Q: The target is the lysine N-acyltransferase MbtK from Actinomycetes: MALTFRPLTRDDFPLLTTWLEEPRVKRWWNHETNPEAVERDFGPGTRGEEPGEDLVVLLGDRPIGLLQRSVIRDYPEEYARFSAHVDVPPGAVELDYLIGDPDLRGRGLGTRLITVNAANVASWRAVEKAGLTFLTEGDMPPDNPIDDPLHRIHRIDRPAHNSPG

The starting binder is a nanobody: QVQLQESGGGSVQAGGSLRLSCVASGSISSIKYMDWYRQAPGKQRELVAGINSAGITYYGDFVKGRFTISRDNAKNTVYLQMDSLKPEDTAVYYCAAITSRALIRYESYWGHGTQVTVSS

Predicted complex (target, then binder):
């Protein structure tokens, strides 16, 4: 059974509210869950008013959570912060997610940035076997300067961005 | 909504020190980062220092250990201690609060800025 993704819509807001009210999710995300707050916080994305994307995560046909992705350079303050620690490639994305389904809760809450050199087939196949889906490709500095700079970009957890709330 | 008020700017001679303060008010529980930026005339705004909600600090490369950010949670105040000041540190210094509407959906709130002038 594979993970799939579709855009968050306003019709999903009642389900999203249920997920955000779950105690383990609320501890990490700490969002207000009244309808006005959910509209304020997630509404702009459903109208294309955000550079990033909010995606419903599906296991089969079952909605189980939310994945957020952003190109880091689209958020200048976040880009500045990342750049204080690492060199941020032009196409690098940040991912975060919550799992609202009780059967799957407790699996990997946090922010991950995943970058894989496209020529390293073993590495990006491992990421895809873990249930993460390819999001984009972009040129990134390779470990060896003569290597192909093209990367398949997925996100991994980074300790500096997995702060307890 | 978050409101920020900077203070502590002024004029000093090269080699001198200043301490900037930024007091946050309003919806402060949503703040993930408190940052200092600076902007000199004709230049782009640049990150000076910041501190996250867990107390982890970060600095722009030009700081080179000369500045120290700290926080007093009881006063909702962030401080920037600036030592060994140079004329190139002359700028308006802005406090910024970064909030998360939805984890990686960030909004920035800015103070009015405080002038720092370092004479040679």
């Amino acid at each position: 059974m594979a993970l799939t993704f579709r855009p968050l819509t306003r019709d999903d807001f009642p389900l999203l509210t249920t997920w955000l009210e779950e105690p383990r999710v609320k501890r990490w995300w700490n969002h207000e869950t009244n309808p006005e707050a959910v509209e304020r916080d997630f509404g702009p994305g459903t109208r294309g008013e955000e550079p990033g994307e909010d995606l419903v995560v599906l296991l089969g046909d079952r909605p189980i959570g939310l994945l957020q992705r952003s190109v880091i350079r689209d958020y200048p303050e976040e880009y500045a912060r990342f750049s204080a620690h690492v060199d941020v490639p032009p196409g690098a994305v940040e991912l975060d997610y919550l799992i609202g389904d009780p059967d799957l809760r407790g699996r990997g809450l946090g922010t991950r940035l995943i970058t894989v050199n496209a020529a390293n087939v073993a590495s990006w196949r491992a990421v895809e076997k873990a249930g993460l889906t390819f999001l984009t490709e972009g040129d990134m500095p390779p470990d060896n300067p003569i290597d192909d700079p093209l990367h398949r970009i997925h996100r991994i957890d980074r300790p500096a961005h997995n702060s307890p709330g | 909504q978050v409101q920020l008020q900077e203070s502590g700017g002024g004029s000093v001679q090269a080699g001198g020190s200043l301490r900037l303060s930024c007091v946050a008010s309003g919806s402060i529980s949503s703040i993930k980062y408190m940052d200092w930026y600076r902007q000199a005339p004709g230049k782009q705004r640049e990150l000076v220092a910041g501190i996250n909600s867990a107390g982890i600090t970060y600095y722009g490369d030009f700081v080179k250990g000369r500045f120290t950010i700290s926080r007093d949670n009881a006063k909702n105040t962030v401080y920037l201690q600036m030592d060994s000041l140079k004329p190139e540190d002359t700028a308006v210094y802005y406090c910024a609060a970064i909030t998360s509407r939805a984890l990686i959906r960030y909004e920035s709130y800015w103070g009015h800025g405080t002038q720092v002038t370092v004479s040679s």

How does it sit?

A: All structures and outcomes here are computed, not measured, and numbering is sequential along each chain, not by an antibody scheme. CDR3 makes most of the contacts. Its Ala102, Leu103 and Ile104 lie against target Phe42, Trp29 and the strands around Gln68 and Leu95, while its Arg101 and Arg105 form salt bridges with target Glu50 and Asp54. CDR1, CDR2 and framework residues meet the target helix carrying Glu77, Arg81 and His85.

Q: The first trial is A102T/E107Y, in CDR3. Ala102 rests on target Phe42 and hydrogen-bonds through its backbone to Gln68; Glu107 has no lasting contact. Is binding expected to hold, improve or decline?

A: It is predicted to improve, making this the current lead. Thr102 retains both partners, and Tyr107 lies against target Glu50 and hydrogen-bonds to it. The pose shifts, moving binder Tyr33 from target Arg81 to Pro141 and Pro142. Removing a negative charge near an acidic surface may help, but neither change is tested alone.

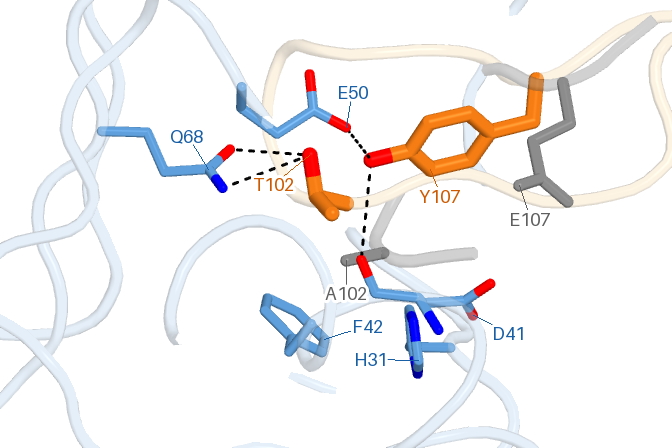
A102T/E107Y near target Phe42, Glu50 and Gln68, with old side chains gray, new ones orange and target residues blue. These views use one predicted model apiece and draw its polar contacts as dashes; the description keeps to bonds found in a majority of the models.

Q: In that lead, CDR2's Thr57 grazes target Asp139 and Pro149, while Tyr106 lies against target Glu78 and Arg81 and hydrogen-bonds to Asp143. Does T57I/Y106F push predicted affinity up or down?

A: Sharply down, by prediction, with no reliable pose. Phenylalanine lacks the hydroxyl for that bond, though T57I could also be responsible.

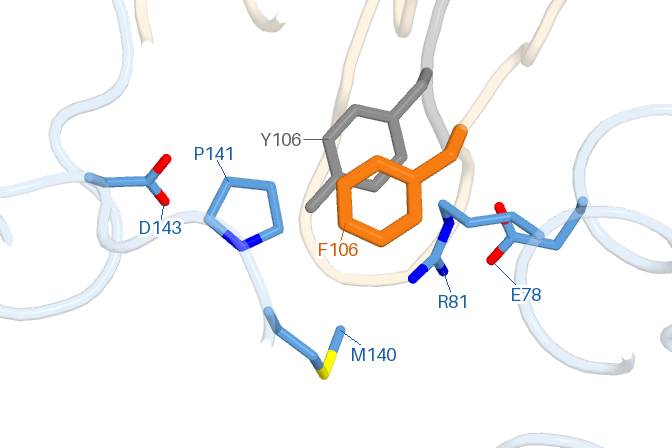
Y106F near target Glu78, Arg81 and Asp143.

Q: CDR2's Tyr59 bonds through its backbone to target Asp139. Arg101 pairs with target Asp143 and bonds to Trp29's backbone. Is Y59I/R101G predicted to bind more tightly, and so worth synthesizing?

A: No, it is expected to bind far worse, and its placement is uncertain. Isoleucine keeps the backbone groups, so the missing arginine is the likelier cause.

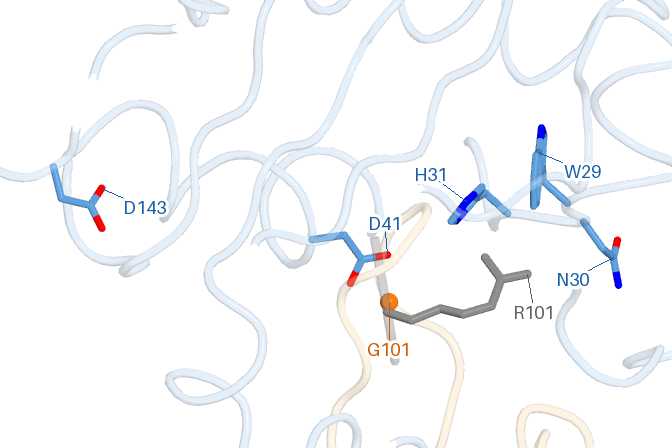
R101G near target Trp29 and Asp143.

Q: Y106P/S108R replaces the tyrosine on target Glu78 and Arg81, and a CDR3 serine bonded to target Glu77. What happens to complex formation?

A: It is predicted to be strongly disfavoured, with no dependable pose. Proline may distort the loop, or arginine may be too bulky.

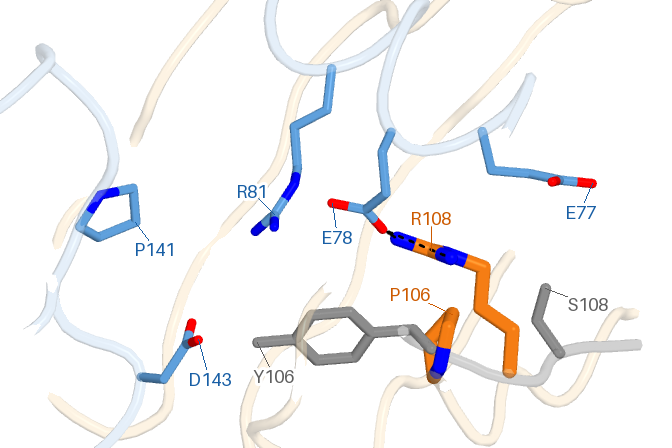
Y106P/S108R near target Glu77, Glu78 and Arg81.

Q: CDR2's Ser53 brushes target Pro145. Arg105 pairs with target Glu50 and Asp54, bonds to Ser70 and lies against Tyr75. What does S53N/R105K do to binding?

A: Predicted binding becomes much weaker, and no clear pose emerges. Lysine keeps the charge but may not bridge several partners as arginine's broad tip does. The effect of S53N cannot be separated out.

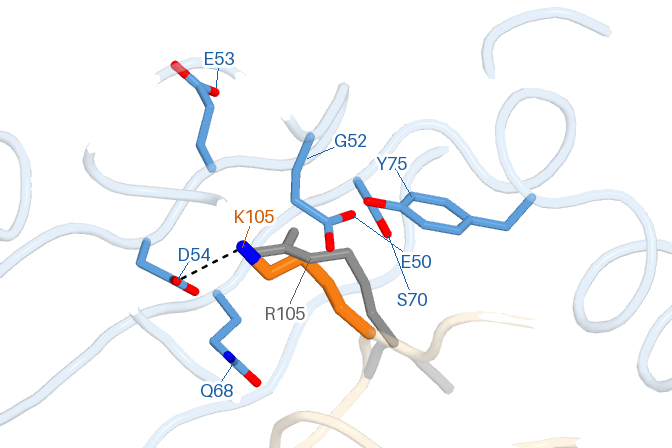
R105K near target Glu50, Asp54 and Ser70.

Q: D35F/R105G replaces that same arginine and CDR1's Asp35, which pairs with target Arg81. Is it modelled as a weaker or stronger partner?

A: Far weaker in the prediction, with no settled placement. Losing salt bridges at two separate sites is a plausible cause.

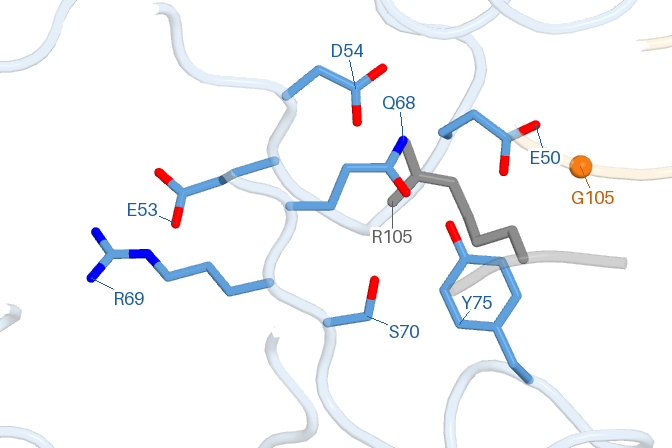
R105G, laid onto the earlier pose, near target Glu50 and Asp54.

Q: CDR2's Tyr58 covers target Asp139 through Pro142, plus Pro149. Is Y58S expected to keep, gain or lose binding?

A: It is expected to lose binding, and the pose becomes unreliable. Serine is probably too small to cover that proline-rich surface.

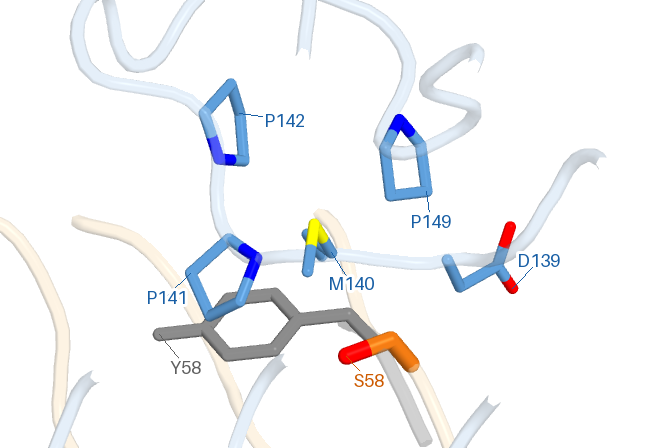
Y58S near target Met140, Pro141 and Pro142.

Q: Ser53 skims target Pro145, Arg101 pairs with target Asp143, and Ile104 nestles against target Gln68 to Ser70 and Glu94 to Asp96. Which way does S53G/R101D/I104E move computed affinity?

A: Steeply down, it is predicted, without a credible pose. Two new negative charges probably suit this acidic surface poorly, though the three changes cannot be disentangled.

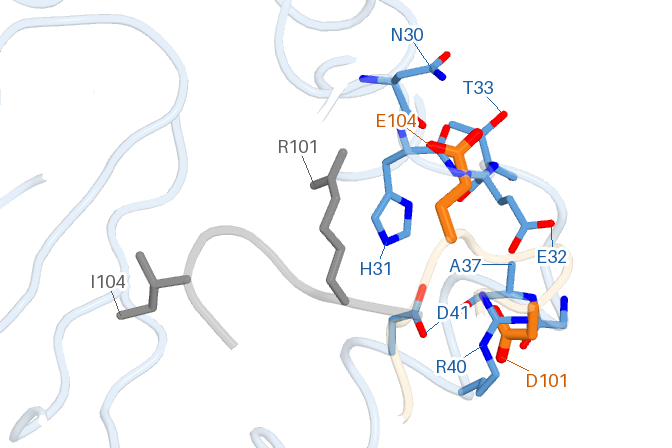
R101D/I104E, laid onto the earlier pose, near target Glu36, Arg40 and Asp41.

Q: CDR1's Tyr33 rests on target Pro141 and Pro142 and bonds to the latter's backbone. Is Y33R worth making?

A: Probably not; predicted binding is about the same, so the lead stays. Arg33 keeps only Pro141, binder Ala54 gains target Ile146, and binder Tyr106 leaves target Arg81. The ring seems dispensable in this pose.

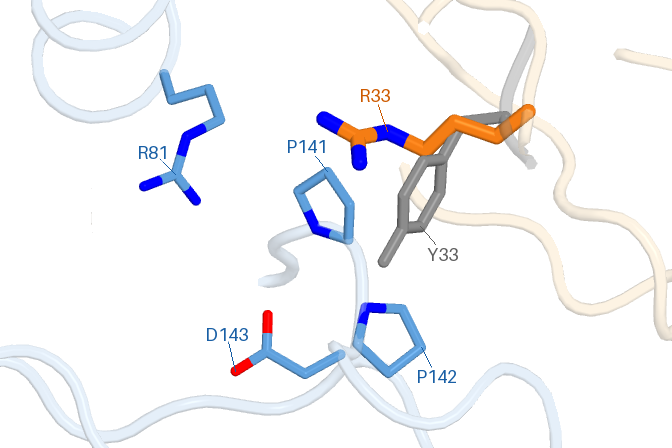
Y33R near target Pro141 and Pro142.

Q: Y59R/R105N alters the backbone partner of target Asp139 and the arginine between target Glu50 and Asp54. How does complex formation respond?

A: It is predicted to suffer greatly, with no trustworthy pose. Short, neutral asparagine cannot make those salt bridges, although Arg59 may contribute.

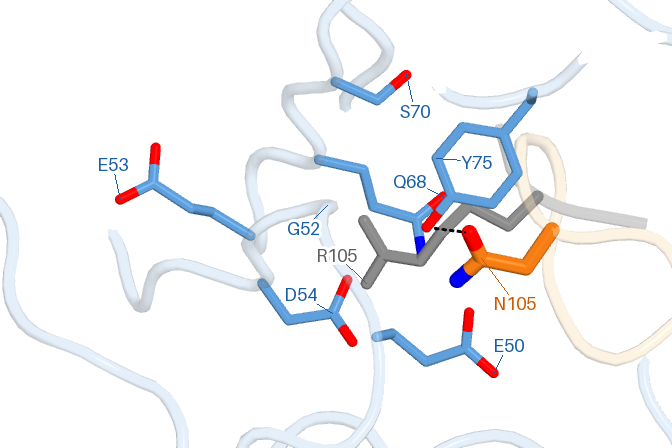
R105N near target Glu50, Asp54 and Tyr75.

Q: CDR3's Ser100 touches target Arg40, and Tyr106 touches target Glu78, Arg81 and Asp143. What follows from S100G/Y106K?

A: Much weaker predicted binding and an unresolved pose. Glycine may loosen the loop, and lysine may be a poor substitute for a ring beside target Arg81.

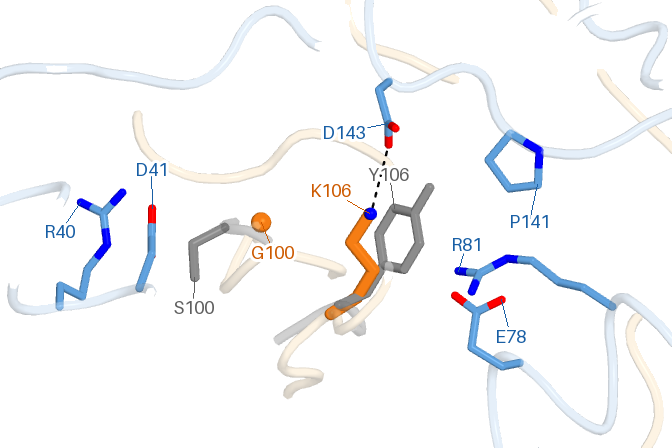
S100G/Y106K near target Arg40, Glu78 and Arg81.

Q: Y59W/S100P replaces the residues meeting target Asp139 and Arg40, respectively. Is that partner expected to be weaker or stronger?

A: Stronger, the prediction suggests, and it becomes the current lead. Trp59 only grazes target Ala84, and Pro100 has no persistent contact. However, binder Arg101 now meets target Asp41 and Glu50, and binder Arg105 bonds to target Arg69's backbone, while CDR1 loses bonds to target Glu32 and Pro142. Proline may brace CDR3 favourably, though it is not tested alone.

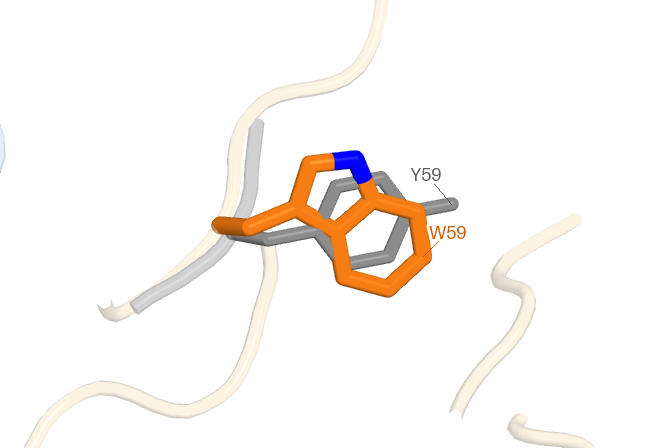
Y59W, with the old binder laid onto the new pose and no target residue close enough to draw.

Q: Arg101 now pairs with target Glu50 and bonds to Asp41's backbone. Is R101P predicted to keep, gain or lose binding?

A: It is expected to lose a great deal, leaving no firm pose. This single change shows that the position matters, probably for arginine's charge and reach, though proline could also bend the loop.

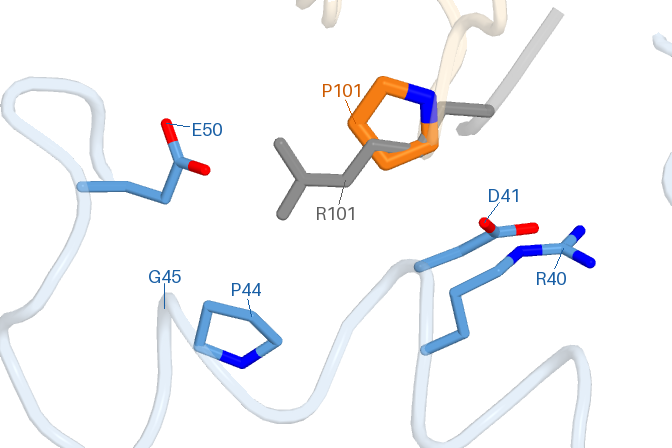
R101P near target Asp41 and Glu50.

Q: Tyr58 now lies against target Arg81 and Asp139, and Ser108 just reaches target Glu77. Does Y58F/S108G raise or lower modelled affinity?

A: Predicted affinity falls steeply, and the placement is doubtful. The contacts hardly explain so large a drop; glycine might make CDR3 too flexible.

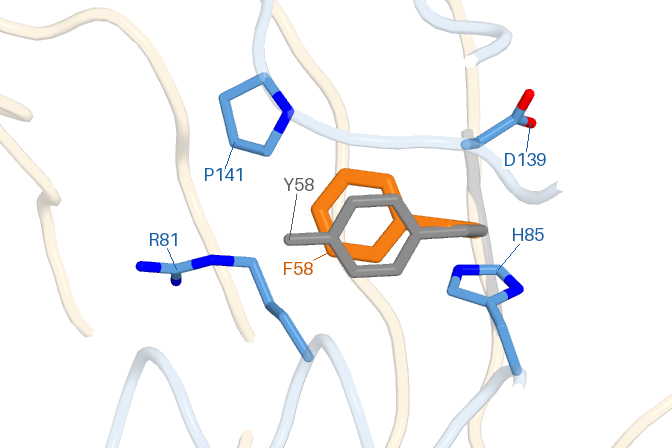
Y58F, laid onto the earlier pose, near target Arg81 and Asp139.

Q: CDR1's Lys32 touches target Pro141 and Pro142 and pairs with Asp143, while Arg101 pairs with target Glu50. Is K32N/R101S worth synthesizing?

A: No, it is predicted to bind far worse, with no stable pose. Both changes remove positive charges facing target acids, a likely cause.

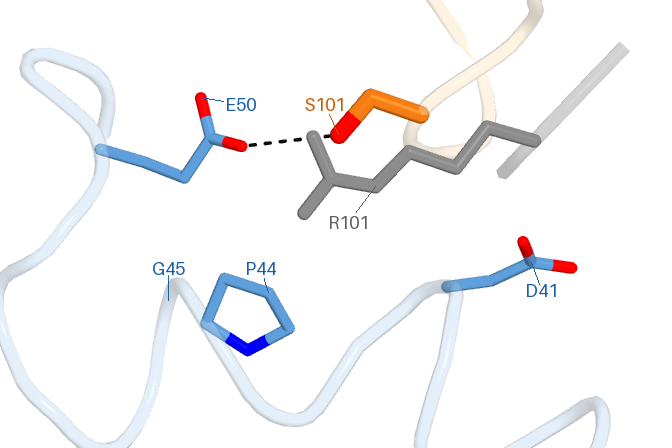
R101S near target Asp41 and Glu50.

Q: Y58L replaces the ring on target Arg81 and Asp139. What is the effect on complex formation?

A: It is predicted to be favoured, and this becomes the current lead. Leu58 bonds through its backbone to target His85, binder Tyr106 gains target Glu78, and binder Tyr33 leaves target Pro141. Leucine may offer enough bulk while letting CDR2 settle against the helix.

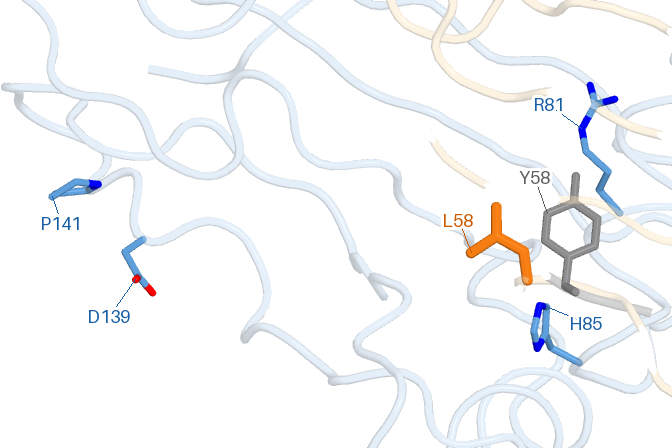
Y58L near target Arg81, His85 and Asp139.

Q: Neither Asn52 nor Ala54, in CDR2, makes regular contact with the target. What does N52Q/A54E do to binding?

A: Predicted binding weakens. Neither new residue makes regular contact either, yet binder Arg101 loses its bond to target Asp41's backbone. The added negative charge may be unwelcome, but the contacts offer no direct explanation.

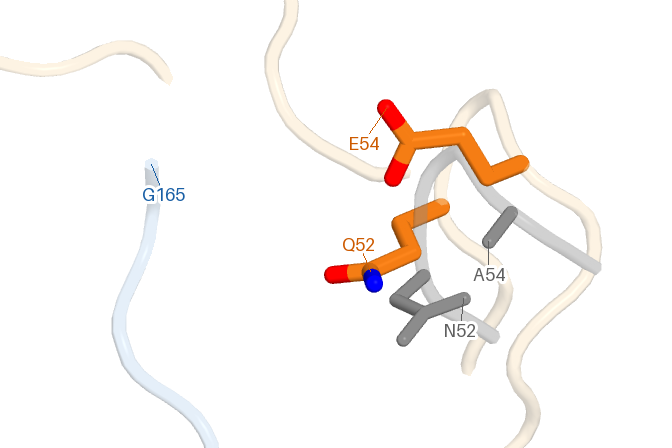
N52Q/A54E with target Gly165.

Q: In the lead, Asn52 has no consistent contact, Leu58 bonds to target His85, and Trp59 lies against target Arg81, Ala84 and His85. Is N52Q/L58Y/W59Y expected to be weaker or stronger?

A: Stronger, by prediction, and it takes the lead. Tyr58 now covers those three helix residues, Tyr59 brushes Ala84, and binder Leu47 leaves target Arg81. Gln52 still has no consistent partner. One ring on this helix may be enough, but no change can be credited alone.

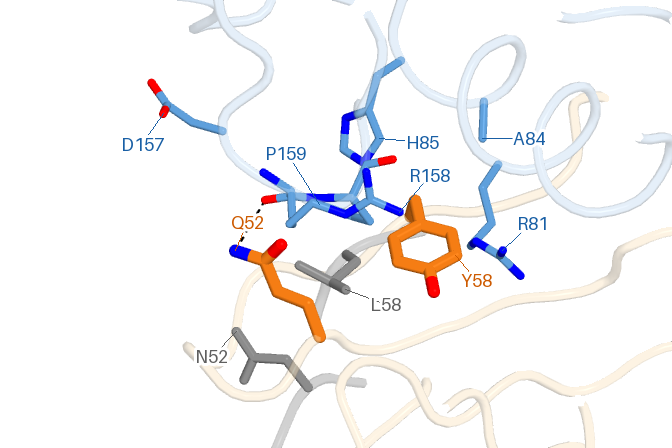
N52Q/L58Y near target Arg81, Ala84 and His85.

Q: Which design is best overall?

A: That last one, predicted with a confident interface to bind far better than the start. With both tyrosines restored, it carries N52Q/S100P/A102T/E107Y.

Its sequence is: QVQLQESGGGSVQAGGSLRLSCVASGSISSIKYMDWYRQAPGKQRELVAGIQSAGITYYGDFVKGRFTISRDNAKNTVYLQMDSLKPEDTAVYYCAAITPRTLIRYYSYWGHGTQVTVSS

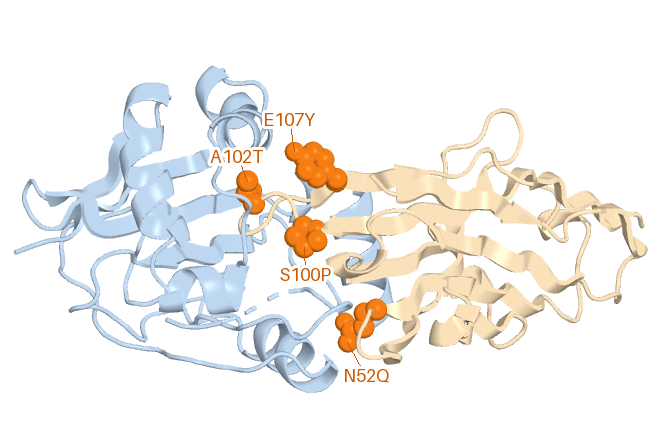
The final complex, with the target pale blue, the binder pale orange and side chains that differ from the start as orange spheres.

Q: What does this target want from a binder?

A: The predictions favour a CDR3 with arginines at 101 and 105, facing target Glu50 and Asp54. Between them, Thr102 bonds to target Gln68, and hydrophobic Leu103 and Ile104 cover target Trp29 and the strands. Tyr106 and Tyr107 finish bonded to target Arg112 and Asp41, and Pro100 may steady the loop. Around target Arg81, the favoured design places Asp35 for a salt bridge and a bulky residue at 58, while position 33 tolerates arginine in the one pose tested.

The predictions argue against shrinking 58 to serine, adding acids near the target's acidic surface, or replacing Arg101, Arg105 or Tyr106. Of those last three, only Arg101 is tested alone, so the evidence for the other two is less direct.